Antibody variants against a Eubacteriales head-tail connector protein

The target is a head-tail connector protein from Eubacteriales: MNDTKATIEKFEIDLNELKEFLNIYDNSDDTLLNSLVFAGKQYIKDYTGLTEEEMVEKKESLKIALFLIVSDLYDNRGQQSLQNKRNTMLTSILDMYCKNYLH

The starting antibody Fv is: VH: QVQLVQSGAEVKKPGSSVKVSCKASGGTFNNYIISWVRQAPGQGLEYLGWIRAIHGTTKYNEKFKGRVTITADKSTSTAYMELSSLRSEDTAVYYCARGSRGFLGMGGPLGYWGQGTMVTVSS VL: DVVMTQSPLSLPVTLGQPASISCRSSQSVKAPAGLYNLYWFQQRPGQSPRRLIYKGSNRDSGVPDRFSGSGSGTDFTLKISRVEAEDVGVYYCMQNRKGDYTFGQGTKLEIK

The predicted pose of the binder on its target:
Amino acid sequence: MNDTKATIEKFEIDLNELKEFLNIYDNSDDTLLNSLVFAGKQYIKDYTGLTEEEMVEKKESLKIALFLIVSDLYDNRGQQSLQNKRNTMLTSILDMYCKNYLH
Amino acid sequence: QVQLVQSGAEVKKPGSSVKVSCKASGGTFNNYIISWVRQAPGQGLEYLGWIRAIHGTTKYNEKFKGRVTITADKSTSTAYMELSSLRSEDTAVYYCARGSRGFLGMGGPLGYWGQGTMVTVSS
Amino acid sequence: DVVMTQSPLSLPVTLGQPASISCRSSQSVKAPAGLYNLYWFQQRPGQSPRRLIYKGSNRDSGVPDRFSGSGSGTDFTLKISRVEAEDVGVYYCMQNRKGDYTFGQGTKLEIK
């Protein structure tokens, strides 16, 4: 790459956008939400095989998927029975971005 | 699956208070906003306030500030709305409602509604 | 304070014909990701309200596809492509600006 590589743009989201999506109007869970965003990014990478750089290229398309993942994790905190369910809407969205490797 | 069951109808005198309960079952409670909305006979819907039980945070419609108190008991999954200094114009059906997730998880407020509680204020 | 104005307030419709209800907000209700803090509710006679549309145009689960929401900024529309007898009731729009809900006046839909 050329000499402009000094700063690599990361796949980041606006916490206030996430909170508005989740109908959260206070700051009490900001630390938890940031942790869930981190976990959600890892889930997308594991599911799709995308690198962080590839996710940045598709940032607007993947933002909704990340919000859905965080929503599921946020709703299920402390409730293990719900965590065993696959979210079929989420998998339908993520499958659009999967690298096409046979599994 | 989510059900919100409210306490029964009440008849009150002006100047008194009423406390309506809203018990949630069939879903999670603490992490959703539970809102209160009323409807006077033959009229529209009017928001009173809400609570998010997990942190106990509340917000109130400024019109009712000072007269409405909303609380929750996490152990029984029950929210309460207390309206004080009752007047005849407070005669209404009072609803509780919980937020929900819709298609693509992008839900919003007032997704599941209780059956309503009629509160009649008469001298 | 965001004021929500519905029109018409009374809407007689012939069974099987389309219906359209307008809702205008006094301020923008634009939300992130191209969504809107705009909601539609149906209240059948003697029943609690039921949410039909969330965040501008998204149908809730179990809402028939003859219901659709559209619009942007301050102007929104609820459409029923073919009115059925069960659609009789009052329809409300609502905005949710940071948890301060305000409702429109309601539109009473009747079969004529």

Every structure and every effect on binding described here is a computed prediction, not a measurement.

Heavy-chain F103I (numbering each chain sequentially): no predicted change in binding. In CDR-H3, Phe103 rests against target Met89, whereas the isoleucine makes a hydrogen bond from its backbone to target Asn87. Next door, heavy-chain Leu104 loses its packing against target Leu68. The gain and the losses may roughly cancel, and the starting design remains the parent.

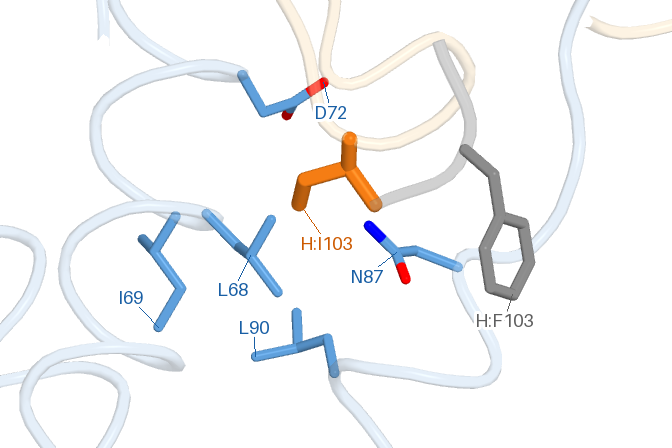
Heavy-chain F103I, with the old binder overlaid on the new pose, showing the old side chain in gray, the new one in orange, and target Leu68, Ile69, Asp72, Asn87 and Leu90 in blue. Here and below, any dashes link polar atoms that lie close in one sampled model; some don't hold up in repeat predictions, and the text doesn't count them.

Heavy-chain H55T+P109Y is predicted to be an affinity-reducing change. In the parent, His55 in CDR-H2 lies against target Ser28 and Asp29 and hydrogen-bonds to the aspartate, while Pro109 in CDR-H3 only grazes target Asn23. The candidate cannot be placed reliably on the target, so its contacts are unknown. Threonine may be too short to stand in for histidine, or tyrosine may reshape CDR-H3, but the two cannot be judged separately.

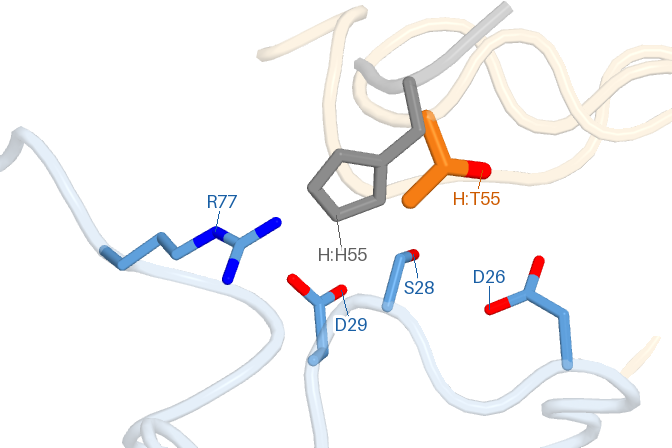
Heavy-chain H55T beside target Asp26, Ser28, Asp29 and Arg77.

Built from the same parent, light-chain A33F is predicted to be the stronger binder. Ala33 in CDR-L1 makes only glancing contact with target Glu17, but phenylalanine reaches target Phe21, Lys63, Ile64 and Phe67. These helical residues form a largely hydrophobic patch, to which even lysine can lend its long hydrocarbon stem. Covering that patch probably explains the gain, and this candidate becomes the parent.

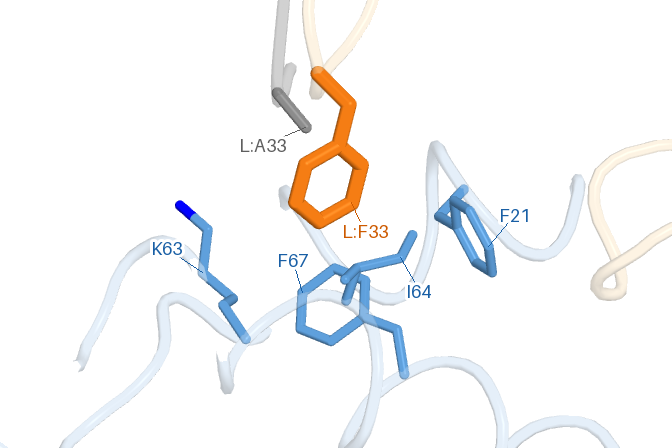
Light-chain A33F with target Phe21, Lys63, Ile64 and Phe67.

Heavy-chain H55R + light-chain F33A: likely a poorer binder than the parent, according to the prediction. The pair removes both the histidine that bonds to target Asp29 and the ring that covers the hydrophobic patch. No trustworthy arrangement of the complex emerges. Returning to alanine could account for the loss by itself, so this says little about arginine.

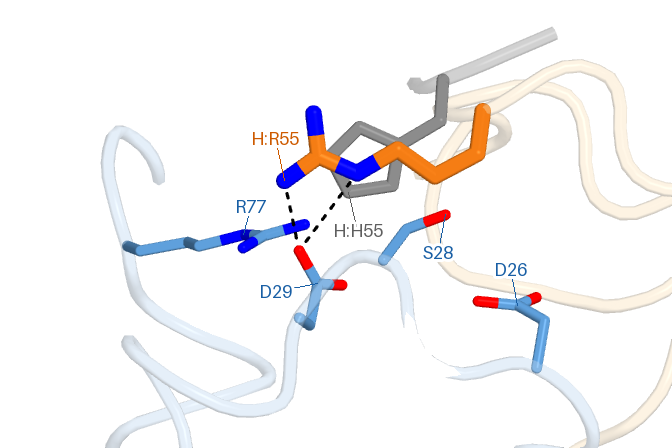
Heavy-chain H55R near target Asp26, Ser28, Asp29 and Arg77.

Compared with the parent, the candidate carrying light-chain G99N shows a loss of predicted affinity. Gly99 in CDR-L3 just brushes target Tyr25. Asparagine presses against that ring and hydrogen-bonds to the backbone of target Asn23. However, heavy-chain Ile33 and Trp50 both lose their packing against Tyr25, and heavy-chain Asn31 loses a hydrogen bond to target Tyr74. The new contacts seem to displace more valuable ones.

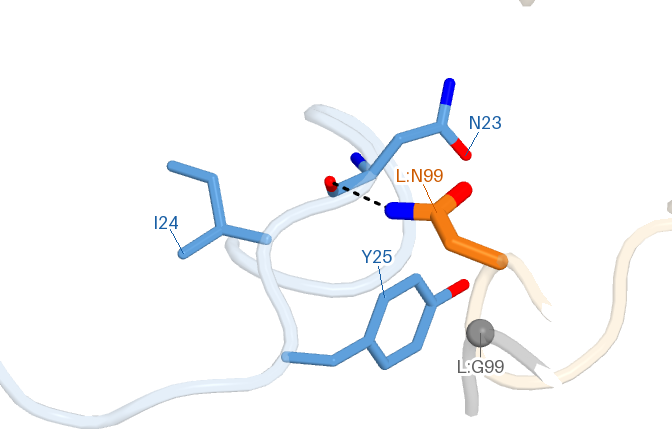
Light-chain G99N alongside target Asn23, Ile24 and Tyr25.

Heavy-chain H55R + light-chain P32F: a worse binder in the prediction. The parent uses His55 against target Ser28 and Asp29, and Pro32 in CDR-L1 against target Glu17 and Glu20. The candidate's placement is too uncertain to show what replaces these contacts. Proline may help shape the loop that presents light-chain Phe33, but either mutation could be responsible.

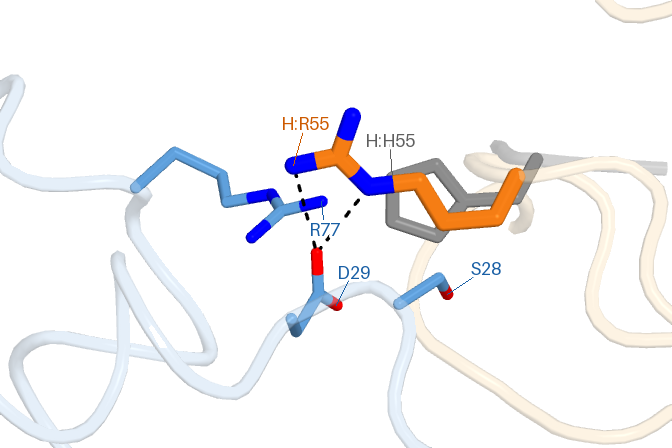
Heavy-chain H55R with target Ser28, Asp29 and Arg77.

In the modelled complex, heavy-chain Y32V is an affinity-enhancing change. Tyr32 in CDR-H1 hydrogen-bonds to target Asp75 in the starting design, but hardly reaches it in the current parent. Valine has no consistent contact with the target at all, so the contacts do not explain the gain. The mutation joins light-chain Phe33 in the new parent.

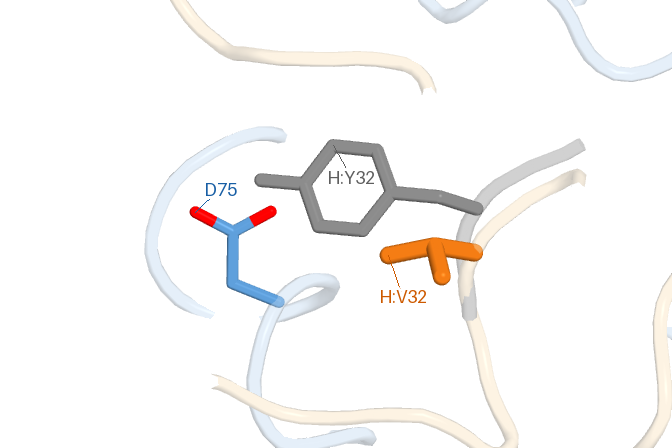
Heavy-chain Y32V shown with target Asp75.

Made from this new parent, heavy-chain L104T+G105E is expected to be the weaker binder. In CDR-H3, Leu104 lightly touches target Leu68, Asn87 and Met89, and threonine keeps only the faint contact with Asn87. The backbone of Gly105 hydrogen-bonds to target Ser71, while glutamate finds no lasting partner. Heavy-chain Arg101 and Phe103 gain packing against target Tyr74 and Leu68, respectively, but apparently too little to compensate. The lost bond may matter, as may putting polar groups near a greasy surface.

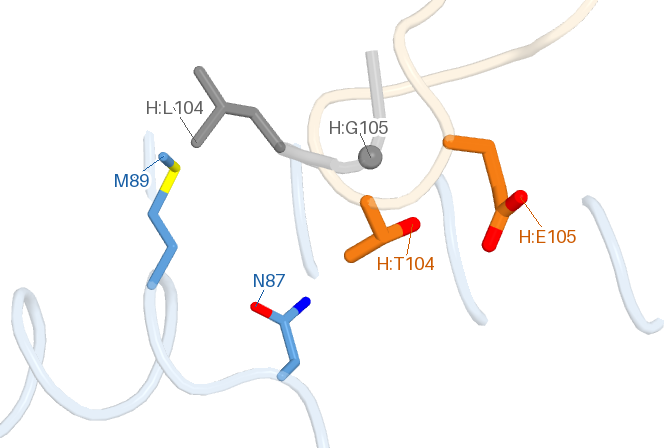
Heavy-chain L104T+G105E with target Asn87 and Met89.

Heavy-chain G107R: predicted to be about on par with the parent. Gly107 in CDR-H3 skims target Asn23. Arginine lies against target Leu22 and Tyr74, hydrogen-bonds to the Leu22 backbone and forms a salt bridge with target Asp75. Meanwhile, heavy-chain Arg52 loses its hydrogen bond to the Asn23 backbone. That loss, plus the cost of pulling a flexible, charged side chain out of water, may offset the new contacts. The parent keeps its glycine.

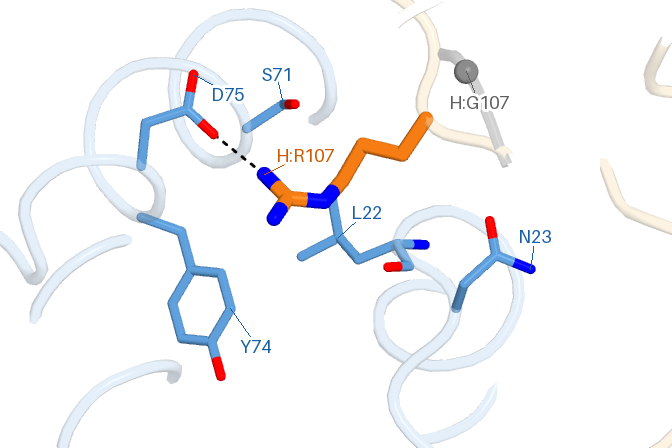
Heavy-chain G107R among target Leu22, Asn23, Ser71, Tyr74 and Asp75.

Relative to the parent, light-chain N37Q shows no change in computed affinity. Asn37 in CDR-L1 hydrogen-bonds to target Glu20. Glutamine, one carbon longer, bonds instead to the backbone of Glu20 and to target Asn23. Either amide appears able to find a polar partner here, and asparagine stays.

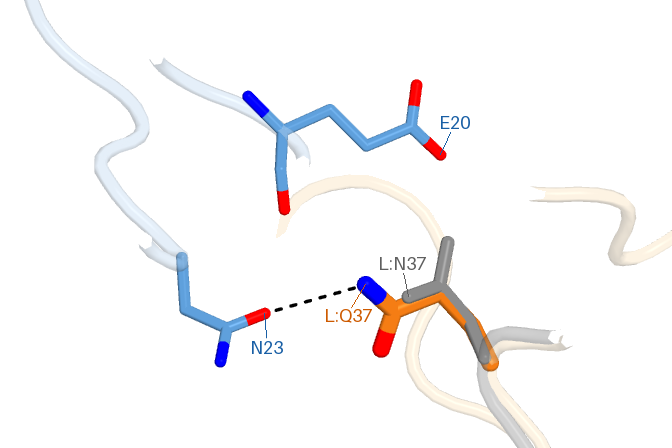
Light-chain N37Q next to target Glu20 and Asn23.

Light-chain G99Y: predicted to be a far worse binder. A large aromatic side chain replaces the glycine at the edge of target Tyr25, and the antibody no longer settles into a reliable position. Together with the asparagine result, this suggests there is little room for a side chain here without disturbing how the antibody holds Tyr25.

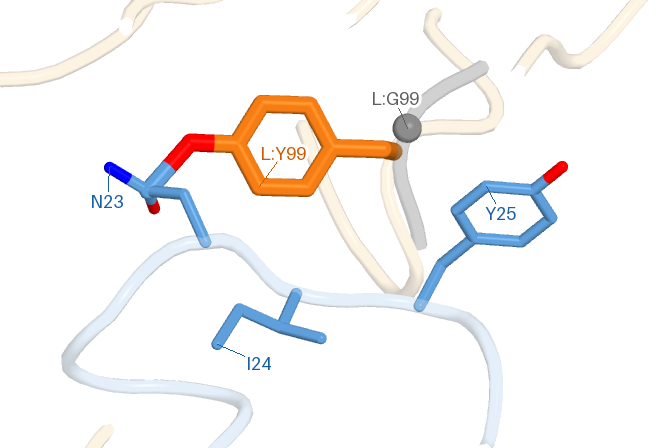
Light-chain G99Y with target Asn23, Ile24 and Tyr25.

Light-chain Y39R is an affinity-neutral change in the modelled complex. Tyr39 in CDR-L1 has marginal contact with target Asn23, and arginine turns this into a hydrogen bond. Asn23 also gains a bond from the backbone of heavy-chain Met106 and packing from heavy-chain Pro109. Heavy-chain Arg52 trades its bond to the Asn23 backbone for a salt bridge with target Asp26. The added polar contacts may merely replace ones with water, and the mutation is not kept.

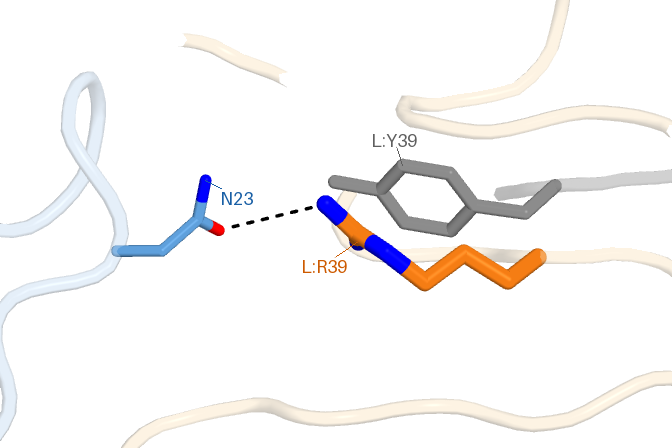
Light-chain Y39R beside target Asn23.

Built from the same parent, heavy-chain N31F+G105P is predicted to be much the weaker binder. Asn31 in CDR-H1 sits against target Tyr74 and Arg77, hydrogen-bonding to the arginine and to the tyrosine's backbone. Phenylalanine keeps only the packing against Arg77, which heavy-chain Ile54 now loses. Proline at 105 touches target Ser71 but lacks glycine's backbone hydrogen bond to it, as might be expected of a rigid residue with no backbone NH. Both mutations remove hydrogen bonds, so neither can take the blame alone.

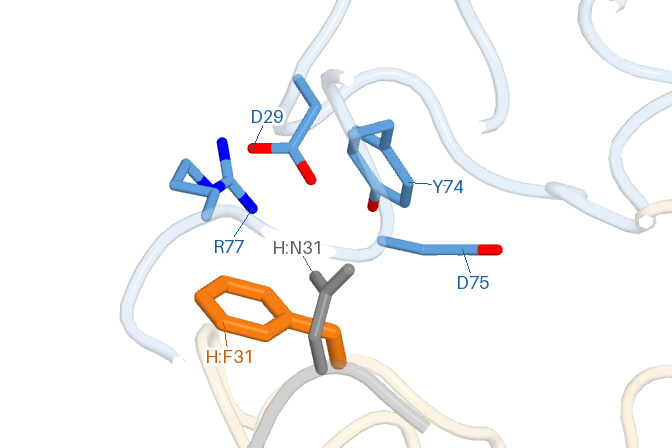
Heavy-chain N31F with target Asp29, Tyr74, Asp75 and Arg77.

Light-chain F33V: likely level with the parent in predicted binding. Although much smaller than phenylalanine, valine still meets target Phe21, Lys63, Ile64 and Phe67, and light-chain Leu35 now packs against Phe21 too. The patch seems to need more hydrophobic bulk than alanine offers, but not necessarily a ring. The parent is unchanged.

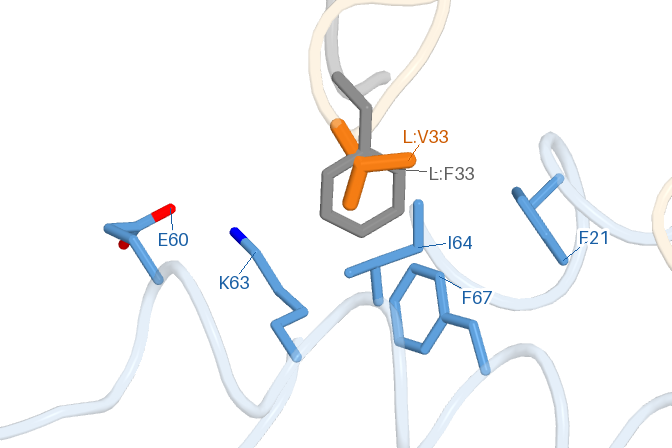
Light-chain F33V near target Phe21, Glu60, Lys63, Ile64 and Phe67.

Compared with the parent, the candidate carrying heavy-chain G108T + light-chain F33L shows a gain in predicted affinity. Thr108 in CDR-H3 only grazes target Asn23, as glycine does, and Leu33 covers the same target residues as phenylalanine. The differences appear elsewhere. Heavy-chain Arg52 gives up its bond to the Asn23 backbone and gains salt bridges with target Asp26 and Asp29 and a hydrogen bond to target Tyr74, contacts it also makes in the starting design. Heavy-chain Asn31 loses its packing against target Arg77. The Arg52 shift may contribute to the gain, but neither mutation can be credited separately. Both are carried forward.

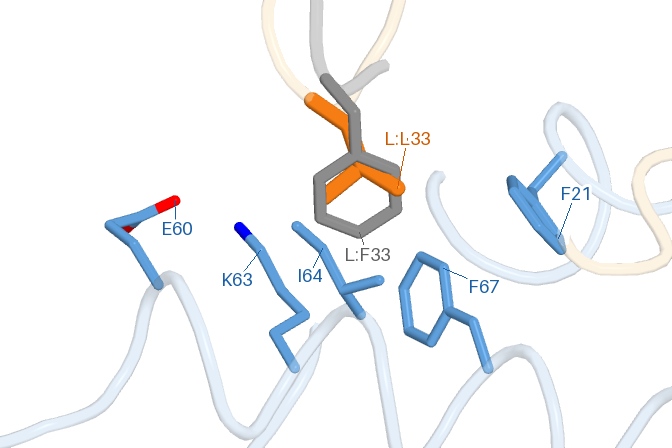
Light-chain F33L with target Phe21, Glu60, Lys63, Ile64 and Phe67.

This last candidate is the best overall, differing from the start by heavy-chain Y32V+G108T and light-chain A33L. It is predicted to bind far better than the starting design, with moderate confidence in the modelled interface. Its sequence is: VH: QVQLVQSGAEVKKPGSSVKVSCKASGGTFNNVIISWVRQAPGQGLEYLGWIRAIHGTTKYNEKFKGRVTITADKSTSTAYMELSSLRSEDTAVYYCARGSRGFLGMGTPLGYWGQGTMVTVSS VL: DVVMTQSPLSLPVTLGQPASISCRSSQSVKAPLGLYNLYWFQQRPGQSPRRLIYKGSNRDSGVPDRFSGSGSGTDFTLKISRVEAEDVGVYYCMQNRKGDYTFGQGTKLEIK

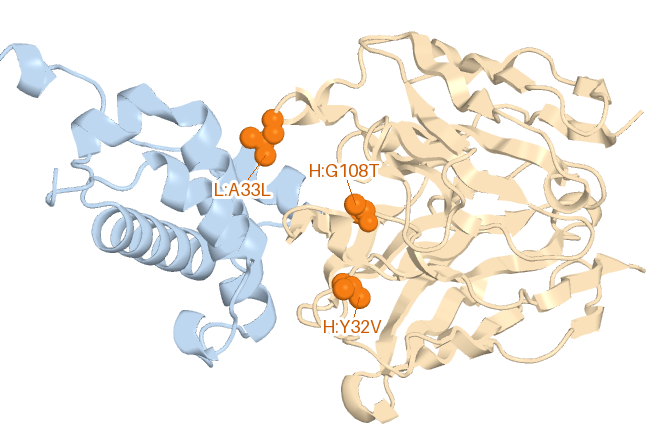
The whole final complex, with the target in pale blue, the antibody in pale orange and the side chains that differ from the start as orange spheres.

Against this target, the predictions favor a hydrophobic side chain larger than alanine at light-chain position 33, covering target Phe21, Lys63, Ile64 and Phe67. Phenylalanine and valine perform similarly, and leucine serves in the best design. Heavy-chain Phe103, Leu104 and Met106 extend the nonpolar contact across target Met89, Ile64 and Phe21, with isoleucine tolerated at 103. Valine is favored over tyrosine at heavy-chain 32, for reasons the contacts do not reveal.

The target's polar surface appears to want matching charges and hydrogen bonds. In the heavy chain, Arg52, His55 and Thr57 meet the acidic loop holding target Asp26 and Asp29, Arg101 pairs with target Asp75, and Asn31 bonds to target Tyr74 and Arg77. Either amide at light-chain 37 suits target Glu20. Target Tyr25 is held by heavy-chain Ile33 and Trp50 and light-chain Asn96 and Lys98.

The predictions favor keeping glycine at light-chain 99, where asparagine hurts and tyrosine hurts far more. They also argue against replacing heavy-chain Asn31, His55, Leu104, Gly105 or Pro109, or light-chain Pro32, although that evidence comes only from paired mutations. Extra arginines at heavy-chain 107 or light-chain 39 add contacts without a predicted benefit, so the better bet is to cover the hydrophobic patch while leaving room around target Tyr25.